# Cellulose synthase minibinder: design notebook

Target: Cellulose synthase, from Caulobacteraceae (possibly one domain of it).

Target sequence: MLKSLSSRTAAPEAAKVADAADLRYLAARQFSAQWRAVMLAMADELFENFSAQEAWGFYRQIGLRVSRSVALPPVKTLEELEASLNVVLAEMDWGYVSLSLADSAIAIRHRAYPGQYLEDASGHWRRAFCALLEGVYTVWLQSQGGRPEMTATHREGASDDVLEFSYGL

Starting binder, 70 residues: MLKAIFNLLADPDPDAEDIEDYMALYSETYARYKANGGSSRDREVLRLAGRQLKKLMSPEEYREFIEAFR

Every structure and every change in binding below is computed by a model that judges predicted interfaces; nothing here is measured.

## 1. p.Asp13Lys

Binding is evaluated for p.Asp13Lys, which is predicted to hurt binding. The best design so far remains the starting binder.

Binder residue 13 sits in the loop after helix 1. Neither the original aspartate nor the new lysine makes a steady contact with the target, so the mutation reverses a charge without touching the interface directly. Two contacts disappear elsewhere: binder Arg32 no longer rests against target Thr77, and binder Arg51 loses its salt bridge with target Asp103. Those losses fit the predicted decline, but the contacts do not show how a change at position 13 would cause them.

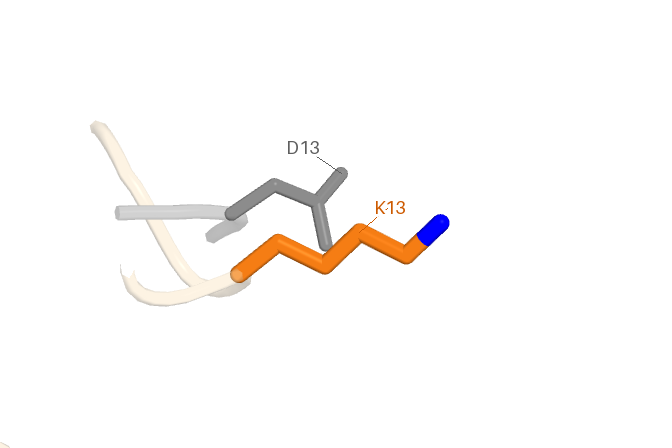
Close-up of p.Asp13Lys, with the old side chain in gray and the new one in orange; target residues would be blue, but none is close enough to be drawn. Throughout, dashed lines are the polar contacts of just the one model drawn; the description keeps to bonds found in a majority of the models.

## 2. p.Lys3Trp + p.Arg41Phe

Logged: p.Lys3Trp + p.Arg41Phe. Predicted affinity for the target: maintained, near enough. The mutant is not carried forward.

Lys3, in helix 1, has only a marginal contact with target Gly145, and Trp3 has no steady one. Position 41, in helix 3, matters more. Arg41 lies against target Leu78 and Glu79, forms salt bridges with Glu79 and Glu82, and hydrogen-bonds to the backbone of Leu99. Phe41 gives up all the charged and hydrogen-bonded contacts but covers Leu78, Glu79 and Leu99. Perhaps the aromatic ring's greasy contact offsets the lost polar ones, though the two mutations are not separated.

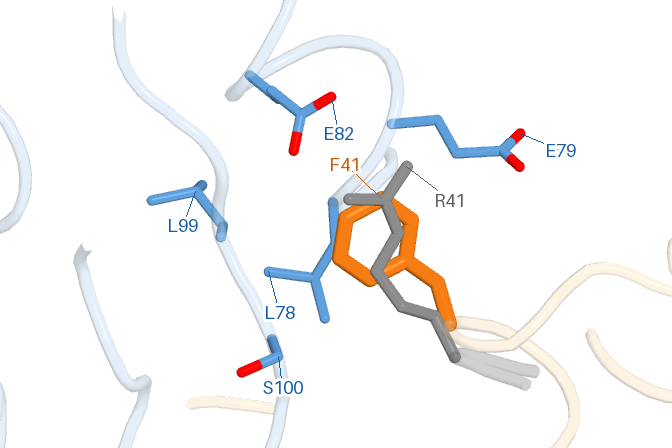
Close-up of p.Arg41Phe with target residues Leu78, Glu79, Glu82, Leu99 and Ser100.

## 3. p.Phe6Thr + p.Asp42Lys

When p.Phe6Thr + p.Asp42Lys is modeled, the complex with the target is predicted to be strongly destabilized. The best design so far is unchanged.

Phe6, in helix 1, fills a pocket lined by target Ile106, Leu141, Gln144, Gly145, Gly146, Met150 and Tyr167. Asp42, in helix 3, sits near target Glu79, where two negative charges face each other. Lysine would reverse that charge, but the model finds no placement of this mutant it can trust, so the new contacts cannot be read. A likely contributor is that threonine is too small and too polar to replace a phenylalanine in such a pocket.

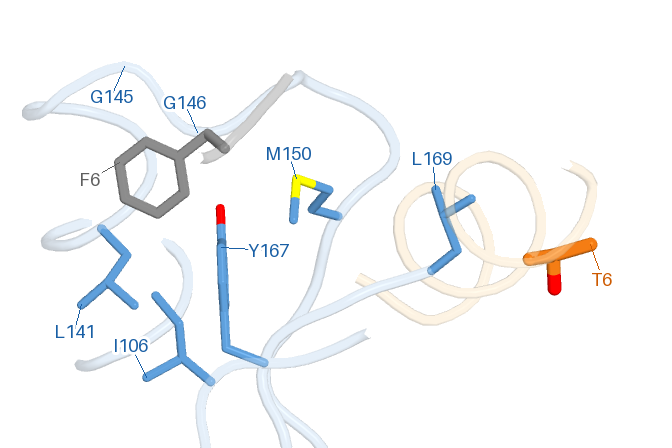
Close-up of p.Phe6Thr, with the mutant laid onto the earlier design's pose, and target residues Ile106, Leu141, Gly145, Gly146, Met150, Tyr167 and Leu169.

## 4. p.Arg41Leu + p.Gln52Arg

The predicted interface for p.Arg41Leu + p.Gln52Arg is likely better than that of the best design so far. Both mutations are carried forward.

Leu41 keeps Arg41's contact with target Leu78 and Glu79 but drops the salt bridges to Glu79 and Glu82 and the hydrogen bond to the Leu99 backbone. Further along helix 3, Gln52 has no steady contact, whereas Arg52 hydrogen-bonds to the backbone of target Asp103. Binder Arg47 loses its salt bridge with that same aspartate, and binder Glu44 moves from Leu101's side chain to Ser100 and the Leu101 backbone. An uncharged leucine may simply suit the surface beside Leu78, but Arg52 could equally account for the gain.

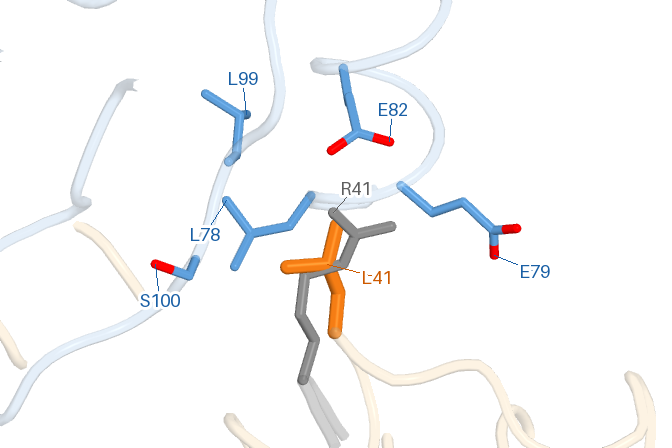
Close-up of p.Arg41Leu with target residues Leu78, Glu79, Glu82, Leu99 and Ser100.

## 5. p.Ala10Glu + p.Ser39Ala

With the best design so far as the baseline, p.Ala10Glu + p.Ser39Ala is predicted to lower affinity for the target by a large margin. Neither mutation is kept.

Ala10, near the end of helix 1, rests on target Arg147. Glu10 appears to do more: it forms a salt bridge with Arg147, hydrogen-bonds to its backbone and also reaches Met150. At position 39, in the loop before helix 3, serine and alanine alike have only a marginal contact with target Glu79. The listed contacts therefore do not explain the drop. One possibility is that a bulky, charged side chain is costly to bury where a small alanine had fitted.

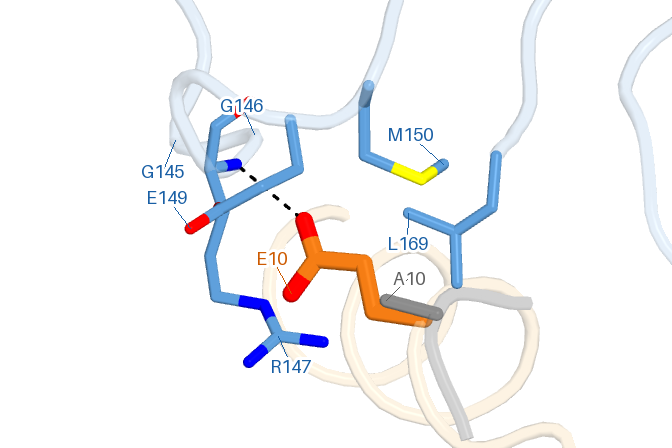
Close-up of p.Ala10Glu with target residues Gly145, Gly146, Arg147, Glu149, Met150 and Leu169.

## 6. p.Ser39His + p.Leu48Lys

p.Ser39His + p.Leu48Lys makes predicted binding much weaker. The best design so far still stands.

His39 makes fuller contact with target Glu79 than Ser39 did. Leu48, in the middle of helix 3, covers target Leu101 and Asp103; Lys48 touches the same two residues and adds a hydrogen bond to the Asp103 backbone. Meanwhile binder Arg52 loses its own hydrogen bond to that backbone, and binder Leu2 lets go of target Leu81. The likeliest problem is lysine's charge pressed against greasy Leu101, although His39 cannot be excluded.

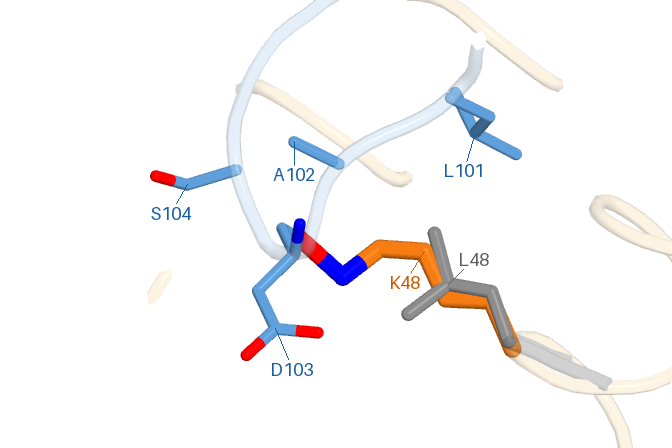
Close-up of p.Leu48Lys with target residues Leu101, Ala102, Asp103 and Ser104.

## 7. p.Leu2Gln + p.Ile5Trp

Binding is evaluated for p.Leu2Gln + p.Ile5Trp, which is predicted to hurt binding. The mutant is set aside.

Leu2, at the start of helix 1, nestles against target Val75, Lys76, Leu78 and Leu81, and its backbone pairs with that of Lys76. Gln2 keeps only a faint touch on Lys76. Trp5 spreads over target Lys76, Thr77, Leu78 and Leu81, where Ile5 met Leu78 alone. Binder Leu9, one helical turn on, loses target Ser104, Ala105 and Ile106. Glutamine's polarity probably suits the greasy surface poorly, and the larger tryptophan does not make up the difference.

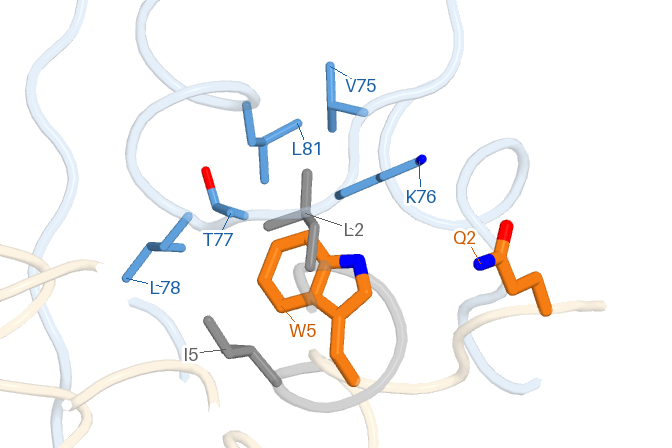
Close-up of p.Leu2Gln + p.Ile5Trp, with the old binder laid onto the new pose, and target residues Val75, Lys76, Thr77, Leu78 and Leu81.

## 8. p.Phe6Tyr + p.Arg52Lys

Logged: p.Phe6Tyr + p.Arg52Lys. Predicted affinity for the target: much worsened. The best design so far stays in place.

Tyr6 still touches target Ile106, Gly145, Gly146 and Tyr167, and it gains Met150. It loses Gln144 and exchanges its packing on Leu141 for a hydrogen bond to that residue's backbone. Lys52 keeps the positive charge of Arg52 but not the hydrogen bond to the Asp103 backbone. Tyrosine's added hydroxyl may be unwelcome in a mostly greasy pocket; how much the lost Arg52 contact adds is unresolved.

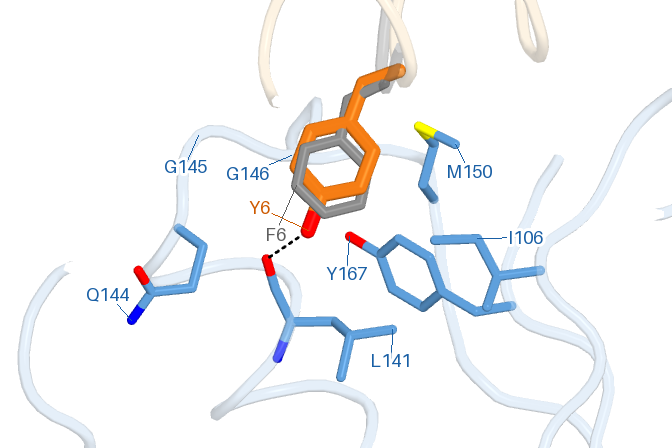
Close-up of p.Phe6Tyr with target residues Ile106, Leu141, Gln144, Gly145, Gly146, Met150 and Tyr167.

## 9. p.Ser39Met + p.Val45Ile

When p.Ser39Met + p.Val45Ile is modeled, the complex with the target is predicted to be destabilized. Neither mutation is carried forward.

Met39 settles against target Glu79, which Ser39 only grazes. Val45, on helix 3, sits on target Leu101; Ile45 keeps that contact and extends to Leu78. Both positions thus gain contact while the prediction gets worse, and the contacts do not say why. Extra bulk may be hard to accommodate here, but that is a guess.

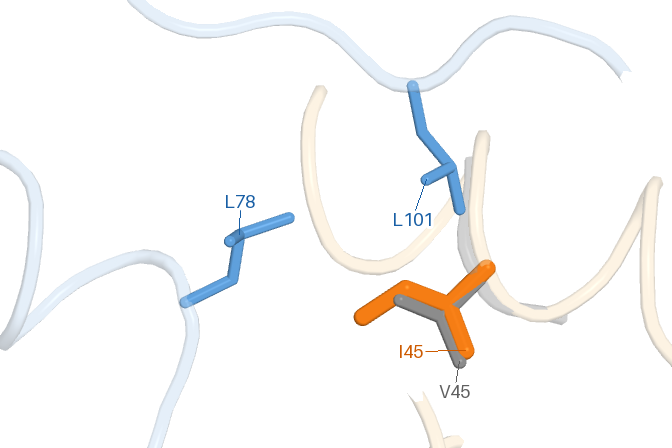
Close-up of p.Val45Ile with target residues Leu78 and Leu101.

## 10. p.Phe6Leu

The predicted interface for p.Phe6Leu is likely about equal to that of the best design so far. Phe6 is retained.

Leu6 holds on to target Gln144, Gly145, Gly146 and Tyr167 but no longer reaches Ile106 or Leu141. Two contacts appear nearby: the backbone of binder Met1 pairs with that of target Lys76, and binder Leu2 touches Gln144. Leucine is smaller than phenylalanine but still greasy, which may be why the pocket tolerates it.

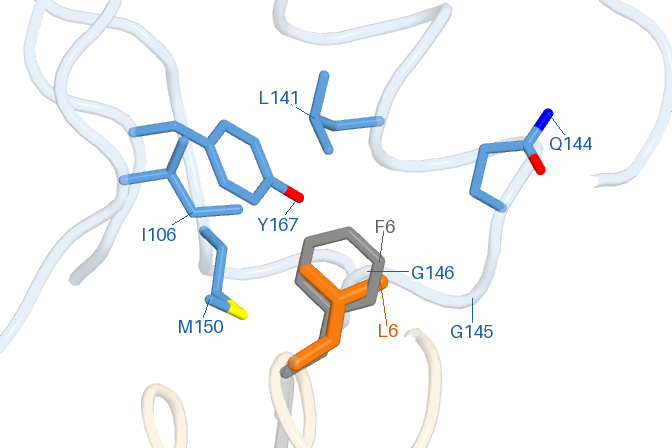
Close-up of p.Phe6Leu with target residues Ile106, Leu141, Gln144, Gly145, Gly146, Met150 and Tyr167.

## 11. p.Phe6His + p.Leu48Tyr

With the best design so far as the baseline, p.Phe6His + p.Leu48Tyr is predicted to lower affinity for the target sharply. It is not kept.

The mutations alter two greasy anchors at once: Phe6 in its pocket, and Leu48 against target Leu101 and Asp103. The model gives no dependable placement for the mutant, so no new contacts can be described. Histidine is more polar than phenylalanine and probably a poor match for the pocket, but Tyr48 may share the blame.

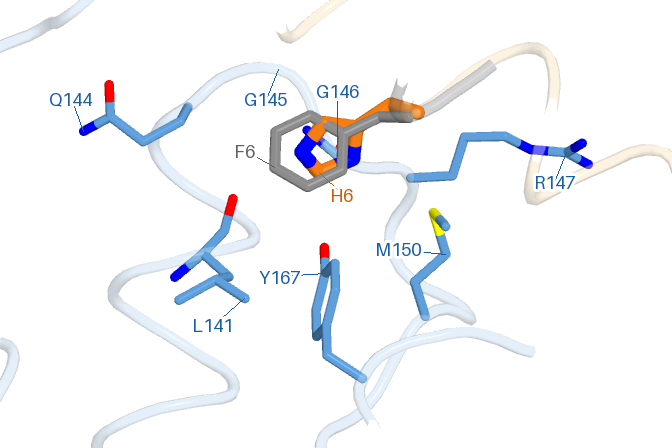
Close-up of p.Phe6His with target residues Leu141, Gln144, Gly145, Gly146, Arg147, Met150 and Tyr167.

## 12. p.Leu48Val

p.Leu48Val makes predicted binding stronger. The mutation joins the best design so far.

Val48 covers the same target residues as Leu48 did, Leu101 and Asp103. The one listed gain is nearby, where binder Ile5 now touches Leu101 too. Since this mutation is made alone, the predicted improvement belongs to it. A plausible reading is that the smaller side chain stays greasy while letting the helices sit more comfortably around Leu101.

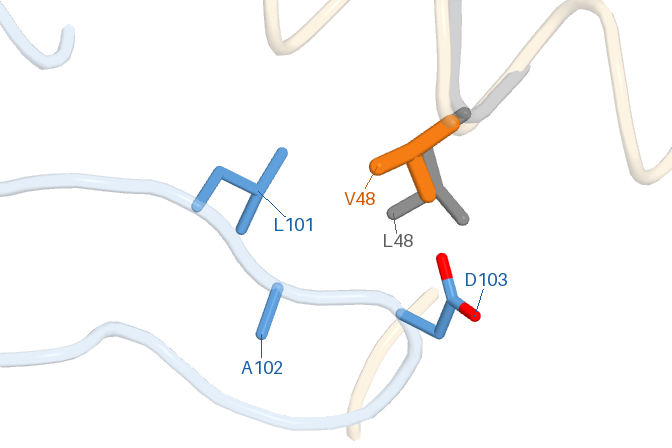
Close-up of p.Leu48Val with target residues Leu101, Ala102 and Asp103.

## 13. p.Leu9Gln + p.Arg51Lys

Binding is evaluated for p.Leu9Gln + p.Arg51Lys, which is predicted to hurt binding badly. The best design so far is unchanged.

Leu9, in the middle of helix 1, is surrounded by target Leu101, Ser104, Ala105, Ile106 and Met150. Arg51, on helix 3, forms a salt bridge with target Asp103. The mutant has no reliable predicted placement, so the fate of both contacts is unknown. Because lysine preserves the positive charge at 51, the polar glutamine in greasy surroundings is the likelier culprit, though this is not isolated.

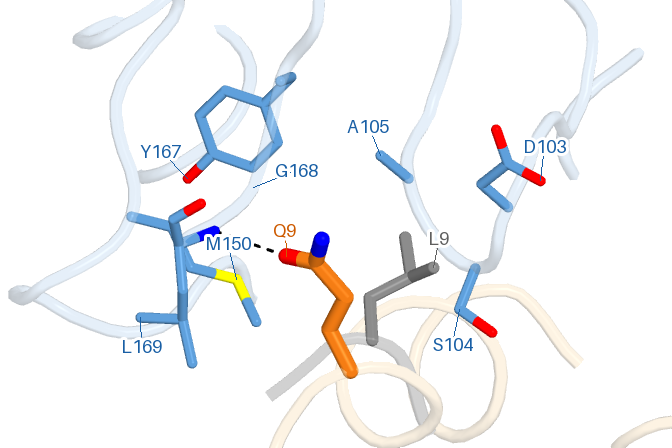
Close-up of p.Leu9Gln with target residues Asp103, Ser104, Ala105, Met150, Tyr167, Gly168 and Leu169.

## 14. p.Ala10Gly + p.Pro12Ala

Logged: p.Ala10Gly + p.Pro12Ala. Predicted affinity for the target: worsened. Both original residues stay.

Gly10 only grazes target Arg147, Met150 and Leu169, where Ala10 rested firmly on Arg147. Pro12, in the loop after helix 1, covers target Leu169; Ala12 has no steady contact. The losses spread, with binder Ile5 and Leu9 both leaving Leu101 and Leu9 also leaving Met150. Trimming two side chains probably leaves too little surface to hold this end of the helix in place.

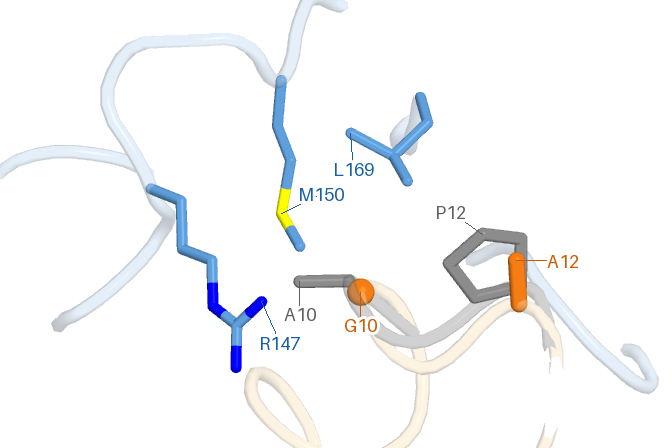
Close-up of p.Ala10Gly + p.Pro12Ala with target residues Arg147, Met150 and Leu169.

## 15. p.Arg32His + p.Ser40Arg

When p.Arg32His + p.Ser40Arg is modeled, the complex with the target is predicted to be stabilized. Both mutations are carried forward.

His32, in helix 2, rests on target Thr77 just as Arg32 did. At the start of helix 3, Ser40 has no steady contact, while Arg40 forms a salt bridge with target Glu82 and hydrogen-bonds to the backbone of Leu99. Its neighbor Leu41 gives up contact with Leu99. The opposite charges of Arg40 and Glu82 offer a sensible explanation, but His32 arrives at the same time and may contribute.

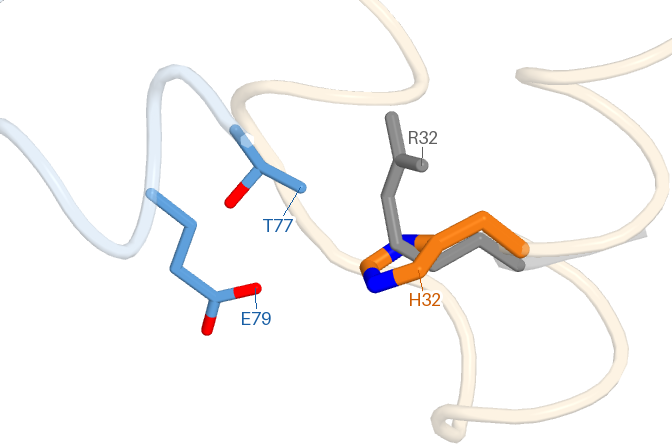
Close-up of p.Arg32His with target residues Thr77 and Glu79.

## 16. p.Glu44Gln

The predicted interface for p.Glu44Gln is likely about equal to that of the best design so far. Glu44 stays.

Glutamate and glutamine behave alike at this helix 3 position: each touches target Ser100 and hydrogen-bonds to the backbone of Leu101. The two side chains are nearly the same size and differ mainly in charge, so the negative charge itself probably contributes little here.

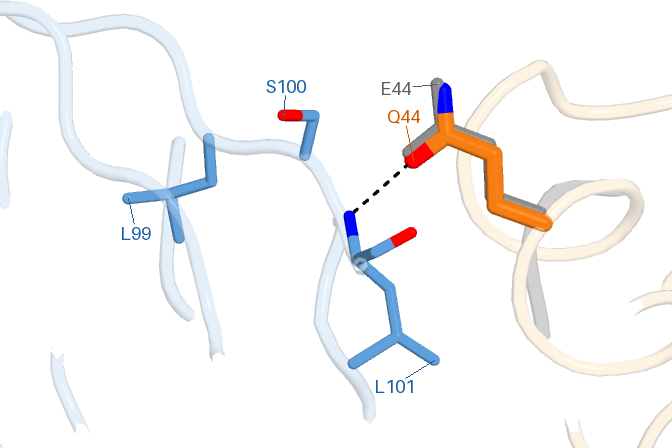
Close-up of p.Glu44Gln with target residues Leu99, Ser100 and Leu101.

## 17. p.Asn7Asp

With the best design so far as the baseline, p.Asn7Asp is predicted to keep affinity for the target about where it was. Asn7 is retained.

Asn7, on helix 1, has only a slight contact with target Arg147. Asp7 turns this into a salt bridge, yet the prediction hardly moves. The attraction may be offset by the cost of taking water away from two charged groups.

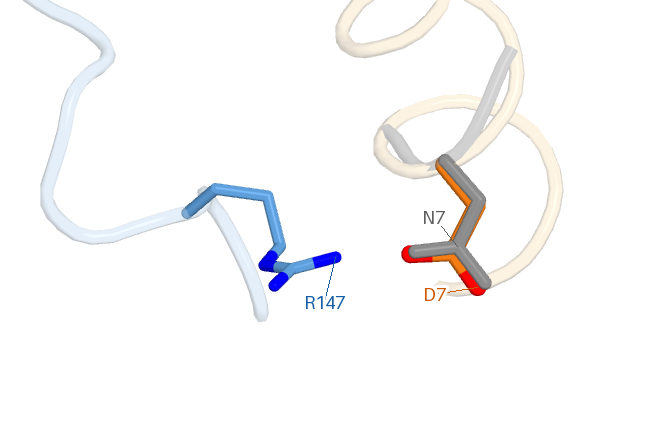
Close-up of p.Asn7Asp with target residue Arg147.

## 18. p.Ser39Leu

p.Ser39Leu makes predicted binding no different, within the model's doubt. Ser39 remains.

In the best design so far, Ser39 hydrogen-bonds to target Glu79. Leu39 swaps that bond for packing against the same residue, and binder Asp42 no longer sits close enough to Glu79 for their like charges to clash. One polar contact traded for one greasy contact may roughly cancel out.

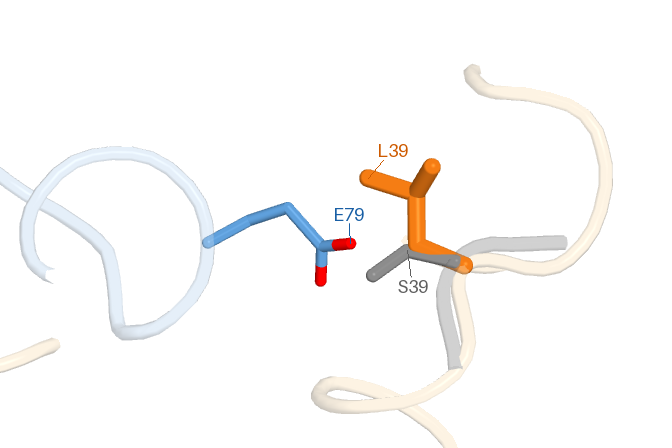
Close-up of p.Ser39Leu with target residue Glu79.

## 19. p.Leu9Arg + p.Glu44Pro

Binding is evaluated for p.Leu9Arg + p.Glu44Pro, which is predicted to hurt binding severely. Neither mutation is kept.

Leu9 again gives up its place among target Leu101, Ser104, Ala105, Ile106 and Met150, and Glu44 its contacts with Ser100 and the Leu101 backbone. No trustworthy placement emerges, so the replacements' contacts are unknown. Arginine brings charge to greasy surroundings and proline tends to disrupt helices; either could be responsible.

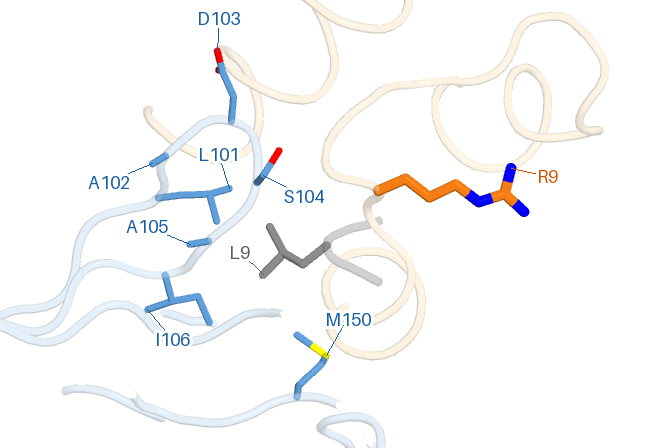
Close-up of p.Leu9Arg, with the mutant laid onto the earlier design's pose, and target residues Leu101, Ala102, Asp103, Ser104, Ala105, Ile106 and Met150.

## Final design

The overall best is the design from mutant 15, which carries p.Arg32His, p.Ser40Arg, p.Arg41Leu, p.Leu48Val and p.Gln52Arg. It is predicted to bind far better than the starting binder.

Final binder sequence: MLKAIFNLLADPDPDAEDIEDYMALYSETYAHYKANGGSRLDREVLRVAGRRLKKLMSPEEYREFIEAFR

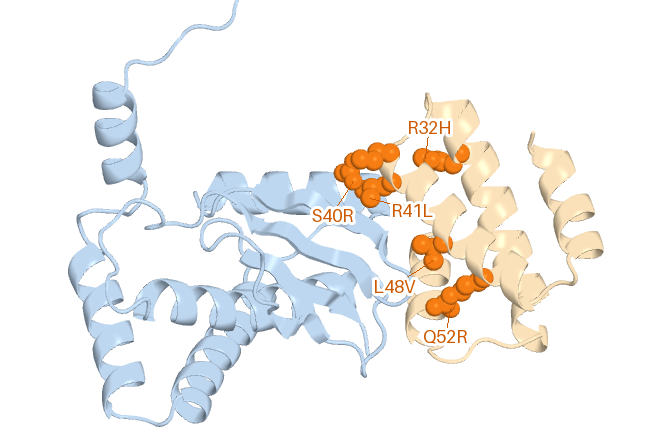
The whole final complex, with the target in pale blue, the binder in pale orange, and the side chains that differ from the start shown as orange spheres.

## What this target wants from a binder

The predictions favor a greasy face on helix 1. Position 6 wants a greasy side chain: leucine alone is tolerated in place of phenylalanine, while threonine, histidine and tyrosine all appear in much weaker mutants, each alongside a second mutation. Position 9 looks similar, since leucine fits and both mutants with a polar or charged replacement fare very badly, again with partners. Leu2 probably belongs to the same face. Position 10 seems to want something small but not absent: alanine outlasts both glutamate and glycine, though neither is tested alone.

On helix 3, position 48 favors a compact greasy residue, and valine over leucine is the clearest single gain. Position 41 accepts a greasy residue beside target Leu78, with leucine part of an improved pair. Arginines at 40 and 52 are expected to help by reaching target Glu82 and the backbones of Leu99 and Asp103, but each arrives with a partner, so its own share is uncertain.

Some positions are forgiving. Asn7 to aspartate, Glu44 to glutamine and Ser39 to leucine each leave the prediction about level, so a new salt bridge or a fresh contact is no guarantee of a gain.

What the predictions advise against is polar or charged side chains in the greasy centre, and probably proline within helix 3. Residues away from the interface deserve care too: Asp13 touches nothing on the target, yet changing it to lysine is predicted to weaken binding.